The target, a heme-degrading domain-containing protein from Erysipelotrichales: MDKNYLQYFHFSYTQEHLKQLEAIENELKFSHFDSQDALNLGLSVLDVLKQYQKDIIVQITREEDQAVIFQYMMDCKSQKNINYALLKRNTVLKTGHCSFWKLVSDVVENQSVEAIFADSNCMPVGGAFPIYVGENHVATLAVSGLHDGLDQELIVEALCQYLNKEVCEFTGKLF

The starting design, a 78-residue minibinder: SDLFSERDAEVDEEDASSDGKNLRALVRMNRQHREEHGNVDSQAMRELNALIRGLKRGKLRLEDIDFDDIMYIAKQLA

In silico complex, binder last:
Amino acid sequence: MDKNYLQYFHFSYTQEHLKQLEAIENELKFSHFDSQDALNLGLSVLDVLKQYQKDIIVQITREEDQAVIFQYMMDCKSQKNINYALLKRNTVLKTGHCSFWKLVSDVVENQSVEAIFADSNCMPVGGAFPIYVGENHVATLAVSGLHDGLDQELIVEALCQYLNKEVCEFTGKLF
Amino acid sequence: SDLFSERDAEVDEEDASSDGKNLRALVRMNRQHREEHGNVDSQAMRELNALIRGLKRGKLRLEDIDFDDIMYIAKQLA
């Protein structure tokens, strides 16, 4: 794959951007998480989505048994987007970080396009976020439908609203 | 010839949004893949060609292109 096509996706990130994502992840942890939280968090994502005027899917998977405990698919999305959410979730499982963190990390480390996409089971682009209770990765929130960094910002905004928390700004390009 | 660049360049010229960037990326991926591998019939190439056809026929608008579709095609072609 020719590296030149990636310049159209704005993959220019710095170590400071990576630190911002880590700070965001550290702030947005839960004290507890059950199926009622999954329902309410999923609805929070859809409420925040109203600002974007685009369709998404949102999926929350309980990691104890890998059961999907919330999913909502809007009219313009399809089974492809469910598959993308699964691949983004797999990136979270592999790294312990949100899927956007993996992309930013690879760009900061000057990884090639081929290296970034080498794992066929992963999709290191924005749109999946680990739900931690303490050190336990108990669930994963994934979305598909917006651009890369916008999927990430949607999640972060929904988590901030649901948890009543504030986080530092991510200052990198979102799309 | 099978050169998509002329018409696709027209679609890119005024759109500063992500939609125009997505289309340009699709056109470039199609061209580079053909240059490296020839006319290989793969699922990724079929999906790329379907997106390009949809845009050319007016069935699909630039603003309706899903970024995850683009990144998945790029992943499969890498």
């Amino acid at each position: 794959m020719d590296k030149n096509y990636l310049q159209y996706f704005h993959f220019s990130y710095t170590q400071e951007h990576l630190k911002q994502l880590e700070a965001i992840e550290n702030e947005l942890k839960f004290s507890h998480f059950d199926s009622q939280d999954a329902l309410n968090l999923g609805l929070s994502v859809l409420d925040v989505l109203k600002q974007y005027q685009k369709d998404i899917i949102v999926q929350i998977t309980r990691e104890e048994d890998q059961a999907v405990i919330f999913q909502y698919m809007m009219d313009c999305k399809s089974q492809k987007n469910i598959n993308y959410a699964l691949l983004k979730r797999n990136t979270v499982l592999k790294t312990g970080h949100c899927s956007f963190w993996k992309l930013v990390s690879d760009v900061v480390e000057n990884q090639s396009v081929e290296a970034i996409f080498a794992d066929s089971n992963c999709m290191p682009v924005g749109g999946a976020f680990p739900i931690y209770v303490g050190e336990n990765h108990v669930a994963t929130l994934a979305v598909s439908g917006l651009h890369d960094g916008l999927d990430q910002e949607l999640i972060v905004e929904a988590l901030c609203q649901y948890l009543n928390k504030e986080v530092c700004e991510f200052t990198g390009k979102l799309f | 010839s099978d050169l998509f660049s002329e018409r696709d360049a027209e679609v890119d010229e005024e759109d500063a949004s992500s939609d125009g960037k997505n289309l340009r990326a699709l056109v470039r991926m199609n061209r580079q893949h053909r240059e490296e591998h020839g006319n290989v019939d793969s699922q990724a190439m079929r999906e790329l060609n379907a997106l390009i056809r949809g845009l050319k026929r007016g069935k699909l608008r630039l603003e309706d292109i899903d970024f995850d579709d683009i990144m998945y095609i790029a992943k499969q072609l890498a």

The target's site combines aromatic residues (Y5, Y8, F9, Y84, F117), lysines (K77, K80, K88) and a loop spanning G145 to G149. The binder meets it with helix 1, helix 3 and the loop preceding helix 3. All structures and binding effects here are predictions, not measurements. Each step edits the incumbent, the best binder so far.

## Step 1

Problem: Is Q32H + D66E a predicted upgrade or downgrade?

Solution: A large upgrade. In helix 1, H32 rests against target Y5, which glutamine only grazed. In the loop, E66 keeps aspartate's salt bridge to target K77 and hydrogen bond to N81, while its longer side chain also reaches G145. Binder S18 and D19 gain contacts with target D148 and H147. Either edit may be responsible, and both carry forward.

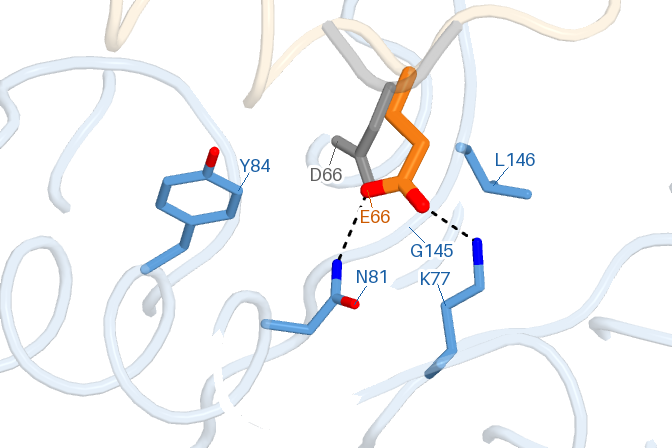
D66E beside target K77, N81 and G145, with the old side chain gray, the new one orange and target residues blue. Here and below, any dashes link polar atoms that lie close in one sampled model; a bond that most other predictions lack is treated as absent in the text.

## Step 2

Problem: Imagine the incumbent with K21R + D68Q. How would its predicted affinity compare?

Solution: Much lower. In helix 3, Q68 still touches target Y84 and M123 but loses aspartate's salt bridge to K88 and hydrogen bond to S144, and the pose shifts. In helix 1, R21 stays near the like-charged target K173, as lysine did. Removing the acid is the likelier cause.

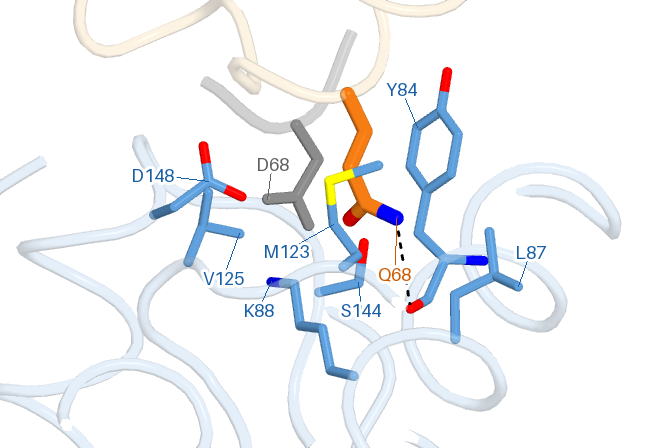
D68Q with target Y84, K88, M123 and S144.

## Step 3

Problem: Would you expect H33L + E66R to help the binder engage?

Solution: No, it should hinder engagement severely. The variant has no reliable pose, so its contacts are unknown. Previously, H33 in helix 1 lay against target Y5 and E66 paired with target K77. Arginine beside that lysine plausibly replaces attraction with repulsion.

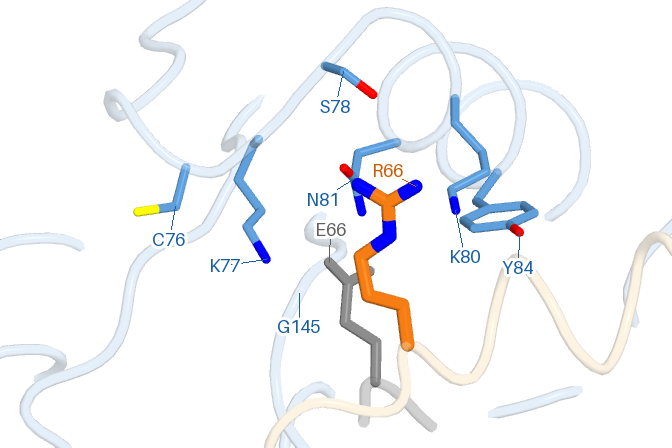
E66R near target K77, K80 and N81, with the variant laid onto the earlier pose.

## Step 4

Problem: What is the expected binding outcome of L26F + M29K?

Solution: Probably much weaker binding. Both edits lie in helix 1. Position 26 moves from target F9 to Y5, while K29 keeps methionine's contacts with Y5 and Y8 but loses F9. The pose shifts. A charged side chain may suit this aromatic patch poorly, though the bulkier F26 could also contribute.

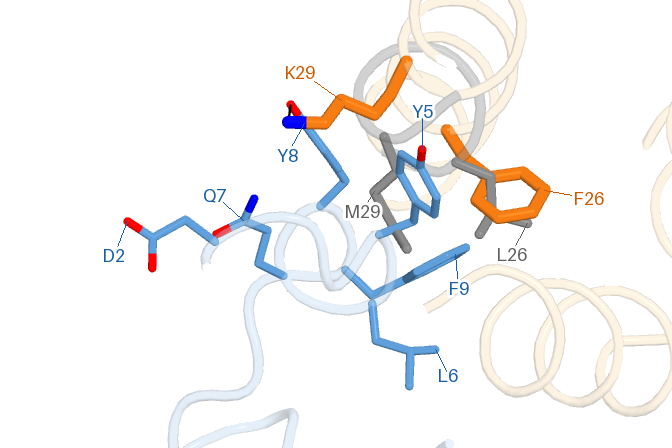
L26F + M29K with target Y5, Y8 and F9.

## Step 5

Problem: Is L26F + E66D predicted to compromise binding?

Solution: Yes, binding is compromised. F26 touches target F9 as leucine did, and D66 retains target K77, N81 and G145. Binder S18 and D19 lose contacts with the target loop, but the edited residues' own contacts do not explain the decline.

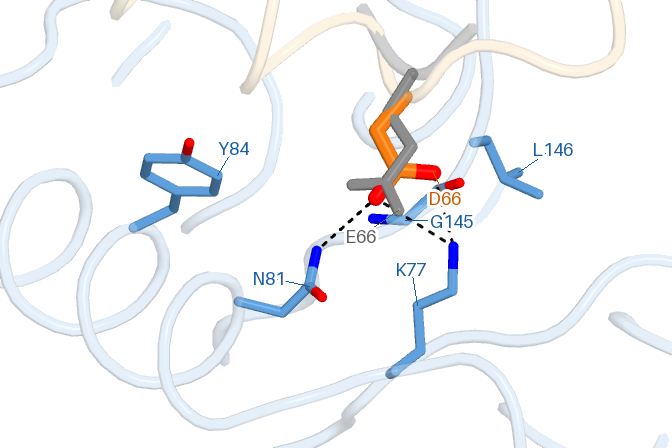
E66D with target K77, N81 and G145.

## Step 6

Problem: Does E66Y + Y72Q model as an upgrade or a downgrade?

Solution: A large downgrade. Y66 lies along target G145, L146 and H147, hydrogen bonding to the G145 backbone, but gives up K77 and N81. In helix 3, Y72 covered target Y84, L87 and M123, whereas glutamine just brushes Y84. The pose shifts, and both the lost charge pair and the lost ring could matter.

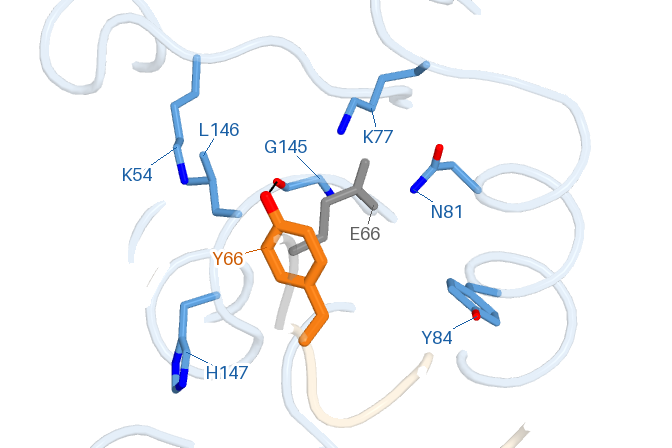
E66Y with target K77, N81, G145 and H147.

## Step 7

Problem: How would modelled affinity change with E66F + F67Y?

Solution: It falls sharply, and no dependable pose emerges. Phenylalanine cannot reproduce E66's polar bonds to target K77 and N81. Tyrosine adds a hydroxyl to helix 3's F67, which nestled among target V125, H147, D148, G149 and F175. This step cannot separate the effects.

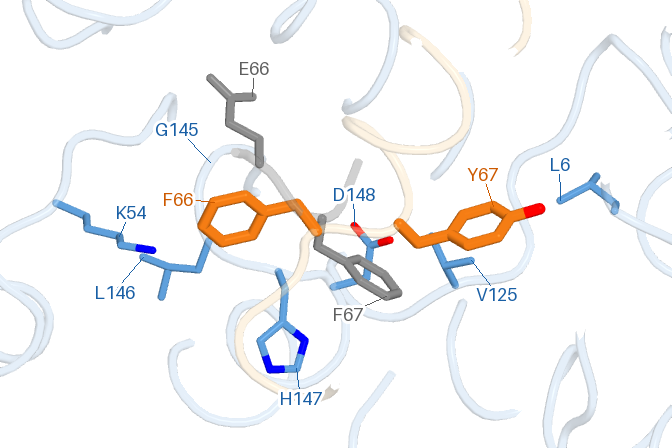
E66F + F67Y with target V125, G145, H147 and D148.

## Step 8

Problem: Should S18R + D68Y help engagement?

Solution: No, it is predicted to hinder it. In helix 1, position 18 trades target D148 for a hydrogen bond to the L174 backbone. Y68 adds contact with target L87 but forfeits K88 and S144, and the pose shifts. As in step 2, losing the acid may be costly.

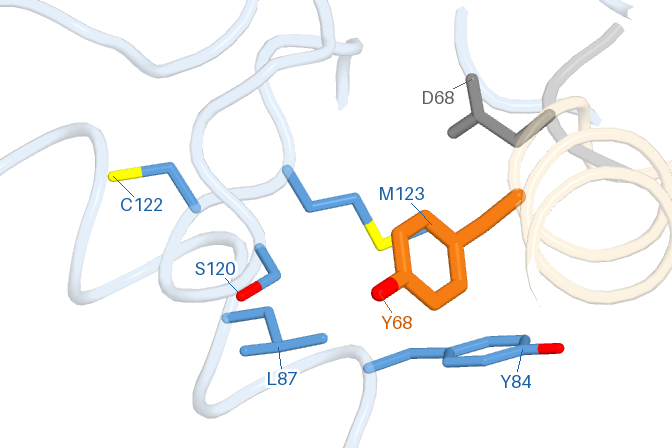
D68Y with target Y84, L87 and M123, the old binder laid onto the new pose.

## Step 9

Problem: What binding outcome is expected from N22M + M29Y?

Solution: Probably improved binding. In helix 1, M22 touches target F9 and F175 as asparagine did, but its nonpolar side chain may suit those rings better. Y29 keeps F9 while releasing Y5 and Y8. Binder F67 gains target F11, and binder A74 gains target F117. The loop contacts of binder S18 and D19 disappear, so they seem dispensable. Neither edit can claim sole credit, and both join the incumbent.

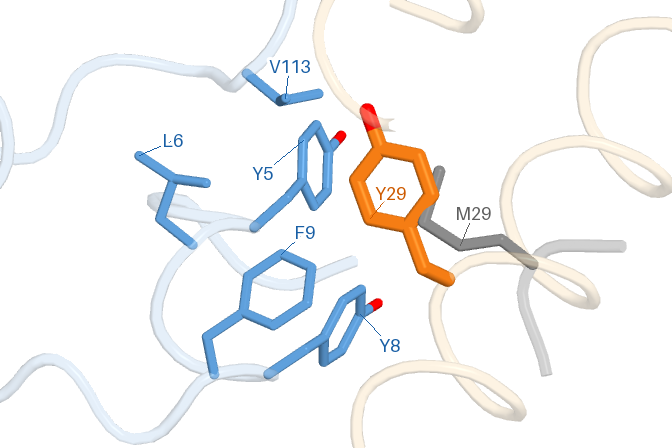
M29Y with target Y5, Y8 and F9.

## Step 10

Problem: Does L62R + F67Y compromise predicted binding?

Solution: Yes, it weakens it. Loop residue L62 leaned on target D148 and F175, but arginine finds no lasting partner. Y67 keeps most of phenylalanine's contacts, losing target F11 and adding a hydrogen bond to the F175 backbone. The lost leucine packing is a plausible cause.

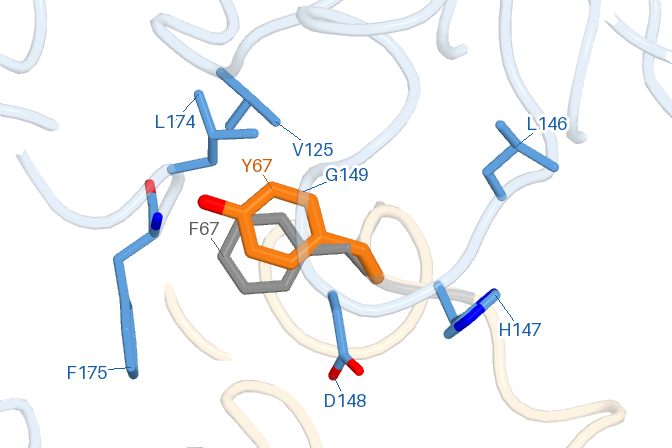
F67Y with target V125, H147, D148 and F175.

## Step 11

Problem: Is E36Q + K75I an expected upgrade or downgrade?

Solution: A large downgrade. In helix 3, K75 hydrogen bonded to the backbone of target D119, S120 and C122. Isoleucine touches F117 and M123, but its side chain cannot donate hydrogen bonds. In helix 1, E36Q loses only a glancing contact with target M1, making the lysine the likelier explanation.

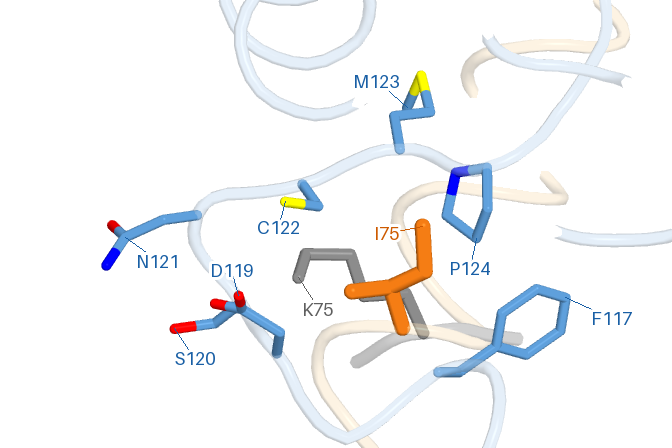
K75I with target F117, D119, S120 and C122.

## Step 12

Problem: Picture the incumbent with K21R + F67Y. How would computed affinity compare?

Solution: Roughly unchanged, so the incumbent stays. R21 adds contact with target H10 but remains near K173. Y67 preserves phenylalanine's contacts, including the backbone hydrogen bond to target L146. Unless their effects cancel, both edits are tolerated, which points toward D68Q, E66F and L62R in steps 2, 7 and 10.

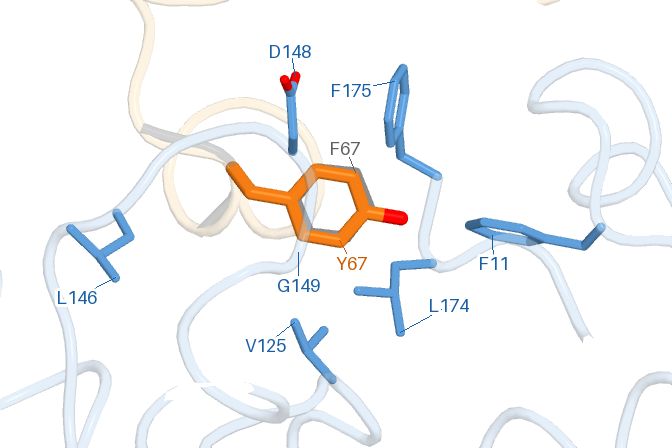
F67Y with target F11, V125, L146 and F175.

## Step 13

Problem: Would you expect E63Q + K75L to aid engagement?

Solution: No, it should hinder it. In the loop, position 63 switches its backbone hydrogen bond from target K54 to H147. L75 keeps target F117 but loses lysine's bonds to the D119, S120 and C122 backbone. Together with step 11, this suggests that nonpolar contact cannot replace them.

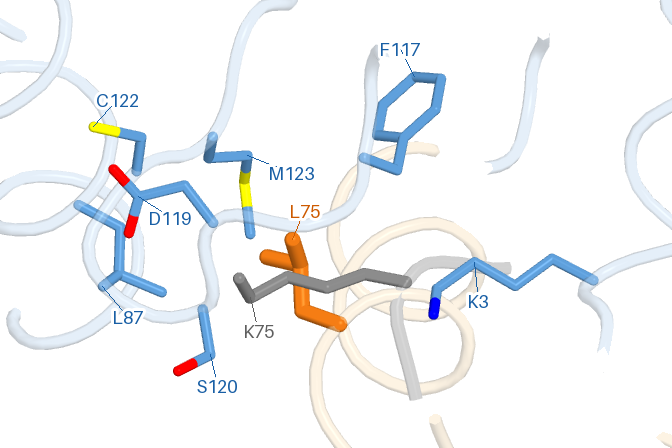
K75L with target F117, D119, S120 and C122.

## Step 14

Problem: What is the expected effect of E66D + M71L?

Solution: Probably diminished binding. In this incumbent, E66 reaches target K80 as well as K77. The shorter aspartate keeps K77 and N81 but loses K80 and G145. In helix 3, branched L71 retains target V125 but exchanges F11 for D148. Reduced reach at either position could be responsible.

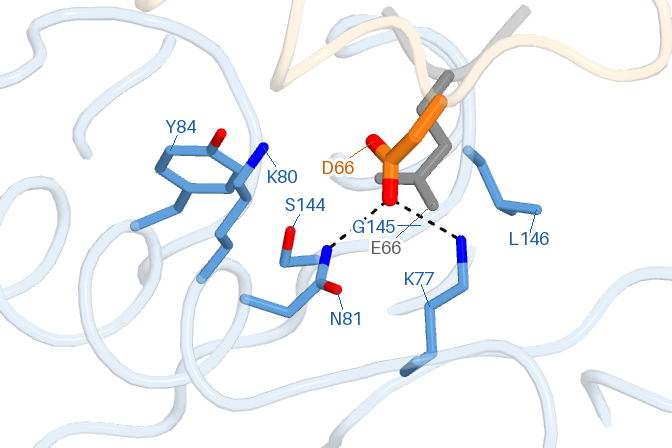
E66D with target K77, K80, N81 and G145.

## Step 15

Problem: Is predicted binding compromised by E63H + I65F?

Solution: Yes, severely. In the loop, H63 keeps its backbone bond to target K54 and adds another to H147, while F65, like isoleucine, only skims the target. These contacts do not explain the drop. Losses elsewhere might: binder M22, E66 and F67 part from target F175, K80 and F11, respectively.

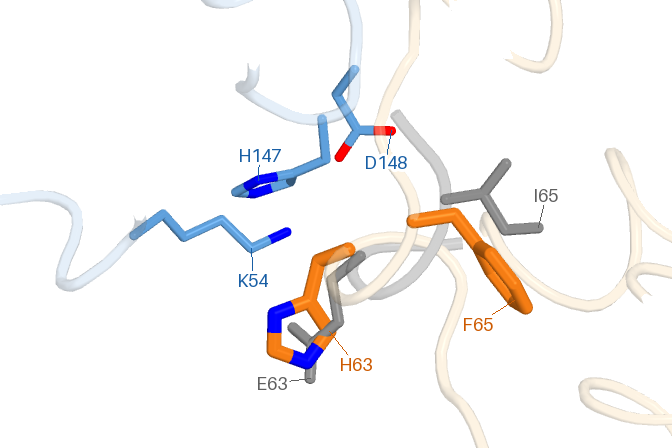
E63H + I65F with target K54, H147 and D148.

## What this target wants

The best design comes from step 9 and carries N22M + M29Y + Q32H + D66E. It has a confidently modelled interface and is predicted to bind far better than the start.

Its sequence: SDLFSERDAEVDEEDASSDGKMLRALVRYNRHHREEHGNVDSQAMRELNALIRGLKRGKLRLEDIEFDDIMYIAKQLA

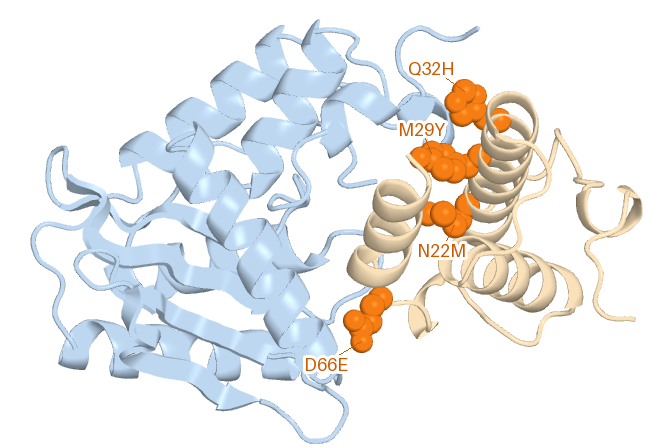
The final complex, with the target pale blue, the binder pale orange and side chains that differ from the start as orange spheres.

The predictions favor acids facing the target's lysines: binder E66 for K77 and K80, and binder D68 for K88 and nearby S144. They also favor binder K75, whose amine can bond to the target backbone around S120.

Around these polar anchors, they favor nonpolar and aromatic packing. Binder M22, Y29 and H32 cover the target's N-terminal aromatic patch. Binder L62 and a phenylalanine or tyrosine at 67 meet target D148 and F175, binder M71 meets target F11 and V125, and binder Y72 covers target Y84, L87 and M123.

Because edits come in pairs, these preferences are inferences. The predictions argue against removing the acid at binder position 66 or 68, shortening E66, making 75 nonpolar, placing positive charge at 29 or 62, replacing the ring at 72 with glutamine, and crowding 63 and 65 with rings.